# Fitting a minibinder to a histidine phosphatase

How can one small protein satisfy a polar pocket rich in arginine and histidine, an exposed strand edge and several nonpolar patches? That is the chemical problem posed by this site on a histidine phosphatase family protein from Cytobacillus horneckiae. All structures and outcomes here come from computed predictions of the interface, not from measurements.

Target sequence: MEKQIILIRHCEAEGQEPHAPLTRNGENQSLLLSKLLSEHKVDKIISSPFKRAIKTIEHFSNVSGINIEIDSRLSERILSASPLTNWQELLEHSFRDLDLKLEGGESSREAMKRIGAVIDEALASDSEHILVVTHGNLLSLLLKTYDHNIGYGKWKGLSNPDVYQLQYKEANVRLKRIWGKNNDEL

Starting binder, 69 residues: RRITLTERDQELWDSMSEEELEEALARFRAFLAKSSAAANLDDEEFFFLFLYYLINQGPNGPHFGFYAD

Folding the sequences together gives this model.
Amino acid sequence: MEKQIILIRHCEAEGQEPHAPLTRNGENQSLLLSKLLSEHKVDKIISSPFKRAIKTIEHFSNVSGINIEIDSRLSERILSASPLTNWQELLEHSFRDLDLKLEGGESSREAMKRIGAVIDEALASDSEHILVVTHGNLLSLLLKTYDHNIGYGKWKGLSNPDVYQLQYKEANVRLKRIWGKNNDEL
Amino acid sequence: RRITLTERDQELWDSMSEEELEEALARFRAFLAKSSAAANLDDEEFFFLFLYYLINQGPNGPHFGFYAD
Repeated sequence: MEKQIILIRHCEAEGQEPHAPLTRNGENQSLLLSKLLSEHKVDKIISSPFKRAIKTIEHFSNVSGINIEIDSRLSERILSASPLTNWQELLEHSFRDLDLKLEGGESSREAMKRIGAVIDEALASDSEHILVVTHGNLLSLLLKTYDHNIGYGKWKGLSNPDVYQLQYKEANVRLKRIWGKNNDEL
Repeated sequence: RRITLTERDQELWDSMSEEELEEALARFRAFLAKSSAAANLDDEEFFFLFLYYLINQGPNGPHFGFYAD
């Protein structure tokens, strides 16, 4: 099996709400992102239903002619039902204790399971070059399934947008960040 | 551009009665009205966010949560 999955954290947005739009800078970033993605083969786009995720990939979808397929499992990880003043400490703890589950929220393990299912289905499909558009917390958790040392520090260090490539060749997978001029390996 | 649902999400949407959808839609619109960032959703964006709202049912019914994106 030889497949590529490009993982995208959405461009800069006005806020955290599912309907929050991209900032003006975020819109410019989406054009730059489209230029990067045009250098890669792509045959499927799967996106979070959040406005900022859809808007991140919209320009590329238009110029490439590839439909955007919405998968609700790519929505951001729900940390809790209500805002918390100590949310950063709780978020950090949730990377160490994958079963930590706050009231009305998801545990990290539950979030990993749902995005993992999207990845597994993509790998089993006929598509060979898949884009997956999602969010900072969920992306960091997915990356952690490939490198257990990834945690809160990675989440905090992600950019908007951020782009990672999973390259599957036979039984092997390689993970590489491809956004910006940073060539660091994970 | 063309935006579609996965087969999984389409099946969830198709399973709801008209009455269930109308009641949930009223709650979703009330939720959006409380947010200053609820500007200018097009029909497709509105639809996909509404679907997400419906899918995220917990013990207290459909909700959005607090995100650390």

Each step alters the best design so far and is compared with it.

## The polar pocket and its rim

Step 1. What does T4K+D69L do to the starting binder?

Prediction: The pair is predicted to be harmful and is dropped. The binder's D69 forms salt bridges with target R9 and R52 and hydrogen bonds with target H10 and H135, all of which leucine gives up. Binder K4 preserves the backbone pairing with target I68 and I70. Losing the acid in a basic pocket is the likelier cause, though the changes are not separated.

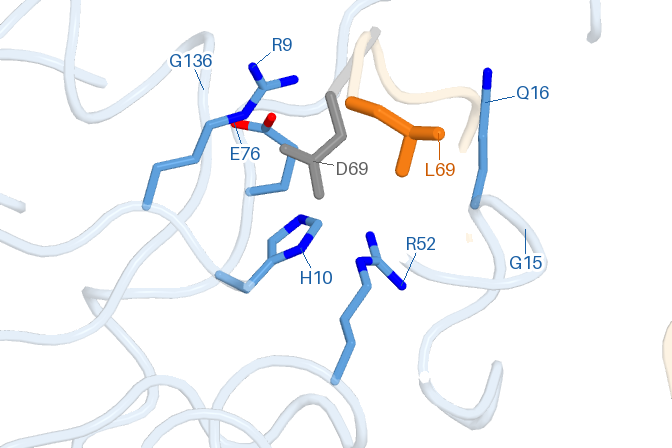
Binder change D69L near target R9, H10, R52 and E76, with the old side chain gray, the new one orange and target residues blue. Here and below, any dashes link polar atoms that lie close in one sampled model; the description keeps to bonds found in a majority of the models.

Step 2. How does A37R+L49Y+F66T fare?

Prediction: It scores below the starting design and is set aside. Originally, binder A37 only grazes target E17 and H19, binder L49 rests against target P18 and H19, and binder F66 lies along target L79, S82, P83 and W87. The variant cannot be placed reliably, so contacts do not reveal which change is responsible.

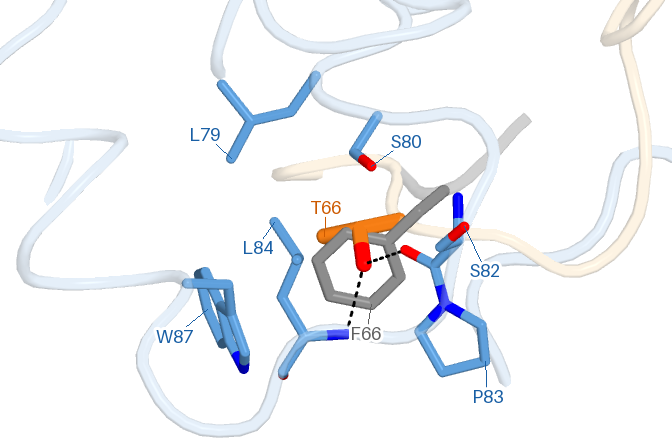
Binder change F66T, with target L79, S80, P83 and W87.

Step 3. What follows from D69Q alone?

Prediction: The predicted effect is negative, so aspartate stays. Glutamine finds hydrogen bonds, including one to the backbone of target G15, but loses the salt bridges to target R9 and R52 and the bonds to the pocket's histidines. Polarity alone seems insufficient: a short, negatively charged side chain appears to suit this pocket better.

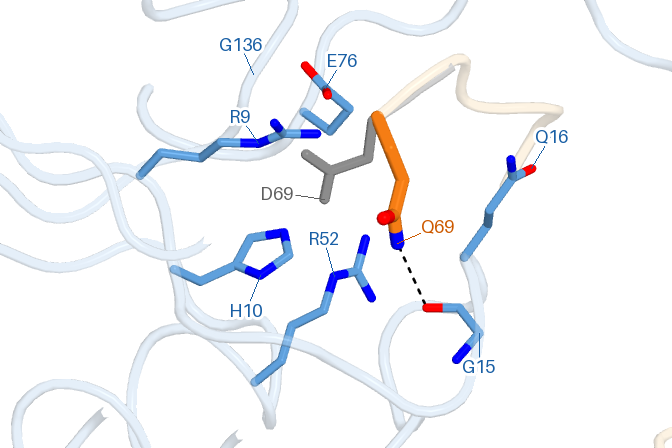
Binder change D69Q, with target R9, G15, Q16 and R52.

Step 4. What is the effect of S35N+Y67Q+A68Y?

Prediction: The combination is predicted to be damaging and is not kept. Binder N35 loses serine's hydrogen bond to target H19. The ring of binder Y67 touches target P18, F50, E76 and I78, whereas glutamine retains only E76. Binder Y68 reaches target L79, while neighboring binder F66 loses target L79 and W87. Any of these losses could contribute.

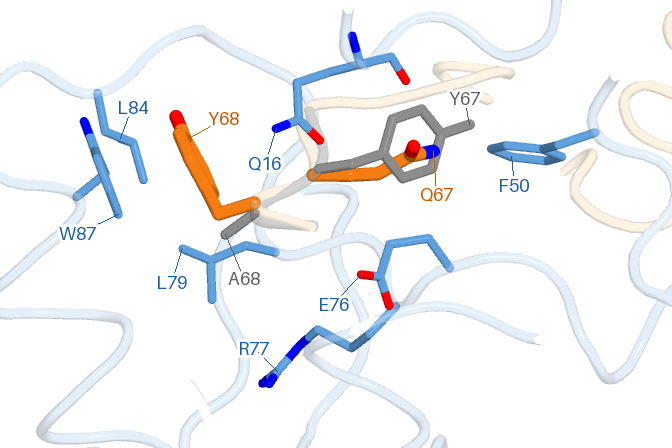
Binder changes A68Y and Y67Q, with target F50, E76, L79 and W87.

Step 5. Where does R8L+A68F leave the design?

Prediction: This variant scores below the start, which remains the best design so far. Binder L8 still touches target R73, without arginine's like charge. Binder F68 adds contact with target L79, and binder F66 again shifts off target L79 and W87 toward A81. The repetition suggests that a ring at binder position 68 crowds its neighbor, although neither aromatic change is tested alone.

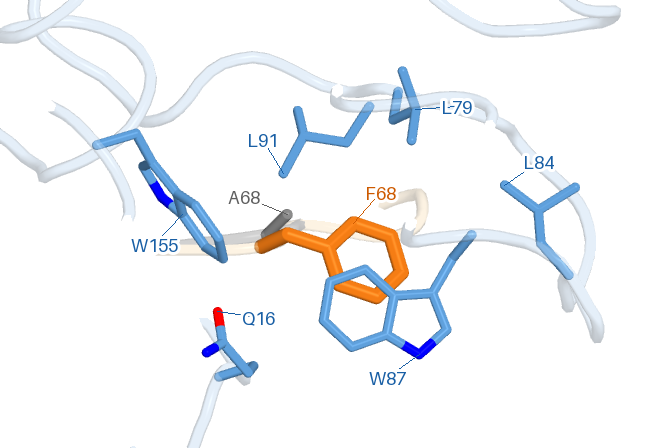
Binder change A68F, with target L79, W87, L91 and W155.

## The helical face

Step 6. What happens with R8Y?

Prediction: The change is predicted to be beneficial and is carried forward. Binder R8 holds a positive charge close to target R73. Tyrosine keeps the contact without that repulsion, and aromatic rings generally pair well with arginine, so either effect may explain the gain. Nearby, binder T6 acquires hydrogen bonds to target D71 and the backbone of target I70.

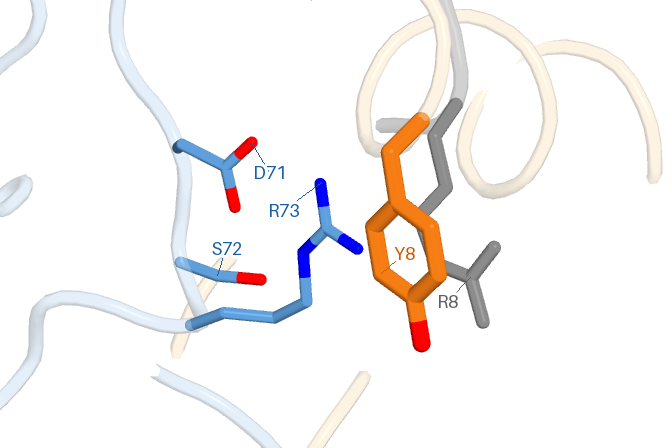
Binder change R8Y, with target D71, S72 and R73.

Step 7. How does L32M+F48V compare?

Prediction: It scores far above the best design so far, and both changes stay. Binder L32 has no consistent partner, but the flexible methionine reaches target H19. Binder V48 keeps phenylalanine's contact with target I70 and adds target P49, while binder I3 moves from target I68 to I54. The smaller valine may let the surfaces settle together, but the credit belongs to the pair.

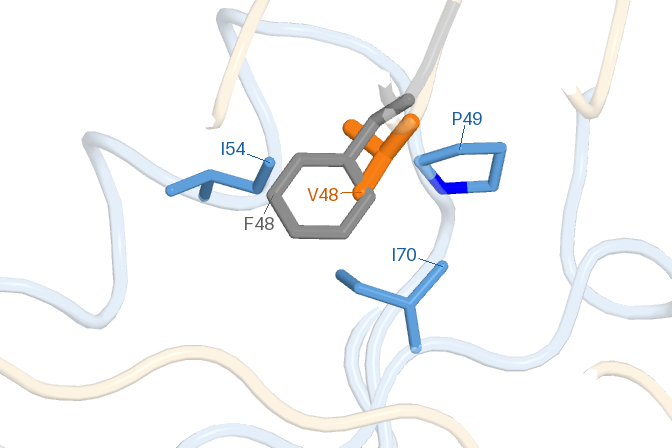
Binder change F48V, with target P49, I54 and I70.

## The strand edge and the binder's tail

Step 8. What comes of R2K+T4P?

Prediction: The pair is predicted to be strongly deleterious and is discarded. Binder R2 and T4 both form backbone hydrogen bonds with target I68. These disappear, though binder P4 still bonds to target I70, and binder R1 loses contacts too. Proline has no backbone NH to donate, which plausibly disrupts the strand pairing; a contribution from R2K cannot be excluded.

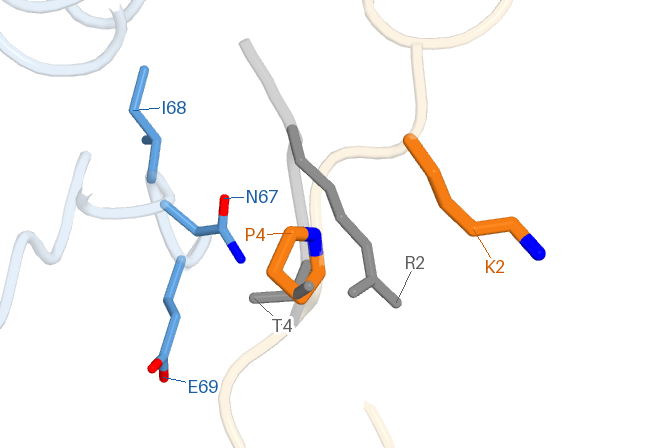
Binder changes T4P and R2K, with target N67, I68 and E69.

Step 9. What does A68T do in the tail?

Prediction: It is predicted to be neutral, and alanine stays. Threonine retains contact with target W87 and L91, adds target L79 and hydrogen-bonds to target N137. However, the backbone bond to target W155 goes, and binder D69 loses some contact with target Q16, E76 and H135. The gains and losses may cancel.

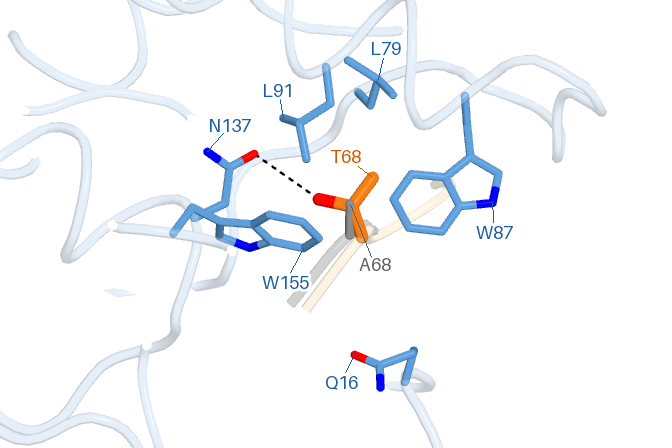
Binder change A68T, with target L79, W87, N137 and W155.

Step 10. How does the design respond to I3L+T6S+Q57F?

Prediction: The predicted effect is positive, and all three changes are adopted. Binder L3 adds target I68 to isoleucine's contacts with target I54 and I70. Binder F57 meets target I78, where glutamine had no lasting partner. Binder S6 preserves threonine's hydrogen bonds to target I70 and D71. Broader nonpolar contact is a reasonable explanation, though no change is isolated.

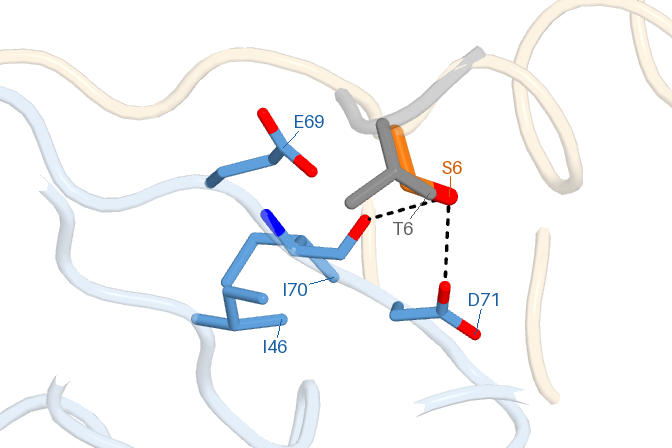
Binder change T6S, with target E69, I70 and D71.

Step 11. What is the result of F66H?

Prediction: Histidine is predicted to be tolerated, with no clear gain, so phenylalanine remains. The new residue keeps the backbone bonds to target L79 and S80 and still lies against target L79, S82 and P83. Contact with target W87 is lost, suggesting that this contact alone matters little.

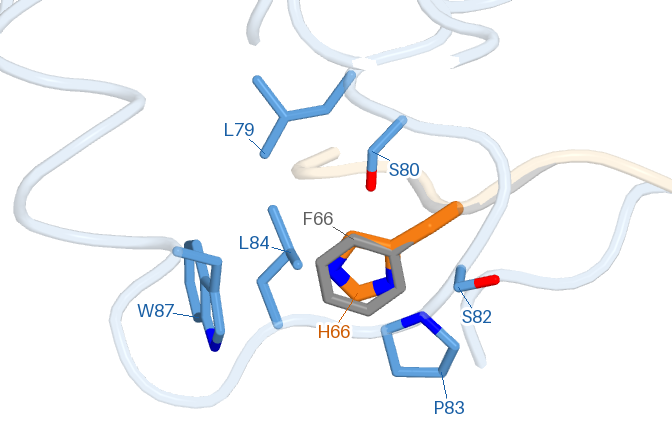
Binder change F66H, with target L79, S80, P83 and W87.

Step 12. How does S6R fare?

Prediction: It is predicted to be highly damaging and is rejected. Binder S6 sits against target E69 and D71, hydrogen-bonding to D71 and the backbone of target I70. Arginine might seem suited to those acids, yet the variant has no dependable modelled placement. Perhaps the position needs a small hydroxyl side chain, which both serine and threonine supply.

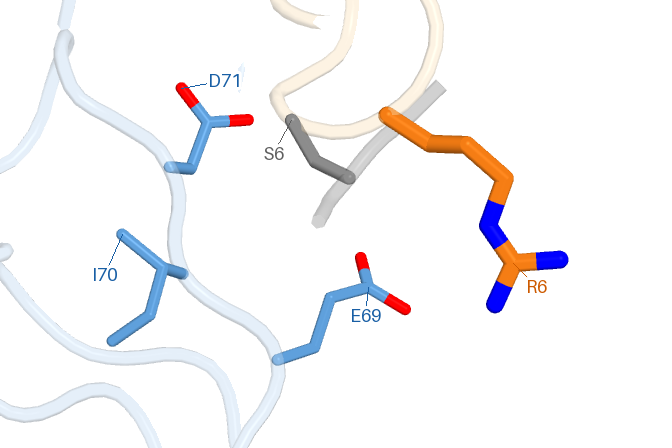
Binder change S6R, laid onto the earlier design's pose, with target E69, I70 and D71.

Step 13. What does N40E+H63F+A68T bring?

Prediction: The set is predicted to be harmless but no improvement, and is not adopted. Binder E40 keeps asparagine's backbone bond to target K51 without forming a salt bridge. Neither residue at binder position 63 engages the target steadily, and binder T68 mirrors alanine's contacts with target W87 and W155. The salt bridge to target E58 passes from binder R1 to R2.

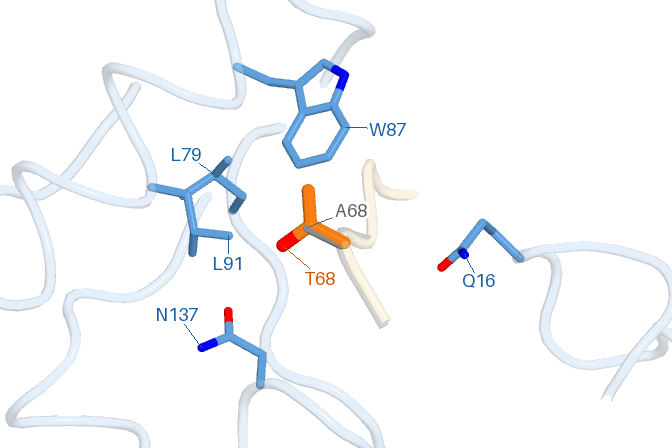
Binder change A68T, with target L79, W87 and L91.

Step 14. What happens with S6K+Y67K+D69T?

Prediction: The variant scores far below the best design so far and is dropped. It replaces the binder's hydroxyl beside target D71, its ring against target P18 and F50, and its acid by target R9 and R52. No trustworthy arrangement emerges, so the new contacts are unknown, but the result agrees with earlier setbacks involving these positions.

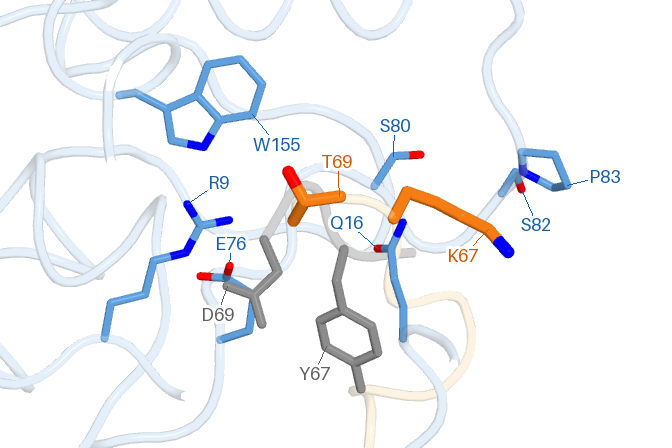
Binder changes D69T and Y67K, with target R9, Q16, E76 and W155.

Step 15. What does A68T alone do in the present design?

Prediction: It scores about level with the best design so far, so alanine is retained. Both residues touch target W87 and bond through their backbone to target W155. Binder Y67 gains contact with target Q16, apparently to little effect.

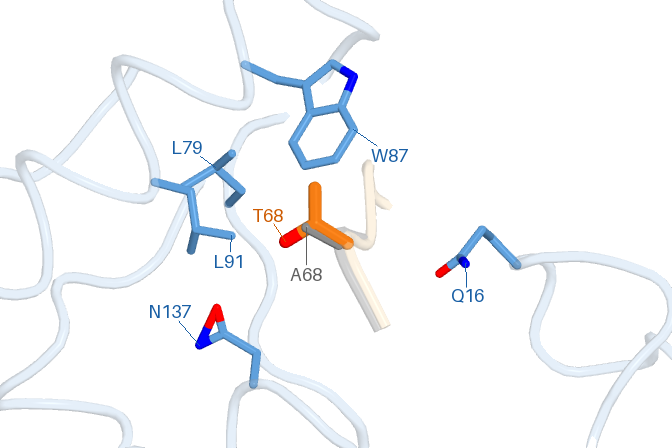
Binder change A68T, with target Q16, L79 and W87.

## The whole interface

The best design overall comes from step 10. It carries I3L+T6S+R8Y+L32M+F48V+Q57F, scores far above the start and has a confidently predicted interface.

Final sequence: RRLTLSEYDQELWDSMSEEELEEALARFRAFMAKSSAAANLDDEEFFVLFLYYLINFGPNGPHFGFYAD

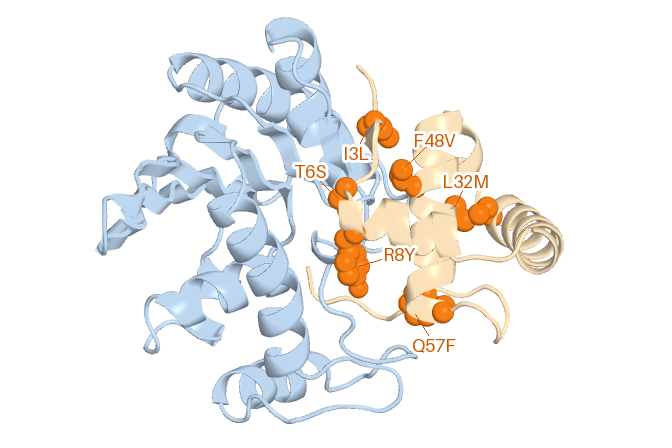
The final complex, with the target pale blue, the binder pale orange and side chains that differ from the start as orange spheres.

In the pocket, the predictions favor aspartate at binder position 69, paired with target R9 and R52. Along the rim they support binder Y67, a ring such as phenylalanine or histidine at position 66, and a small alanine or threonine at 68.

At the strand edge, they favor intact backbone pairing with target I68 and I70, an aliphatic side chain at binder position 3, serine or threonine at 6, and tyrosine at 8 facing target R73. On the helices, they favor nonpolar binder M32, V48 and F57 against target H19, P49 and I78 respectively, although each arrives alongside other changes.

The predictions argue against removing the acidic side chain at binder position 69 or placing a long basic one at 6. With less certainty, since the evidence comes from combined changes, they also discourage proline at binder position 4, loss of the ring at 67 and a bulky aromatic at 68.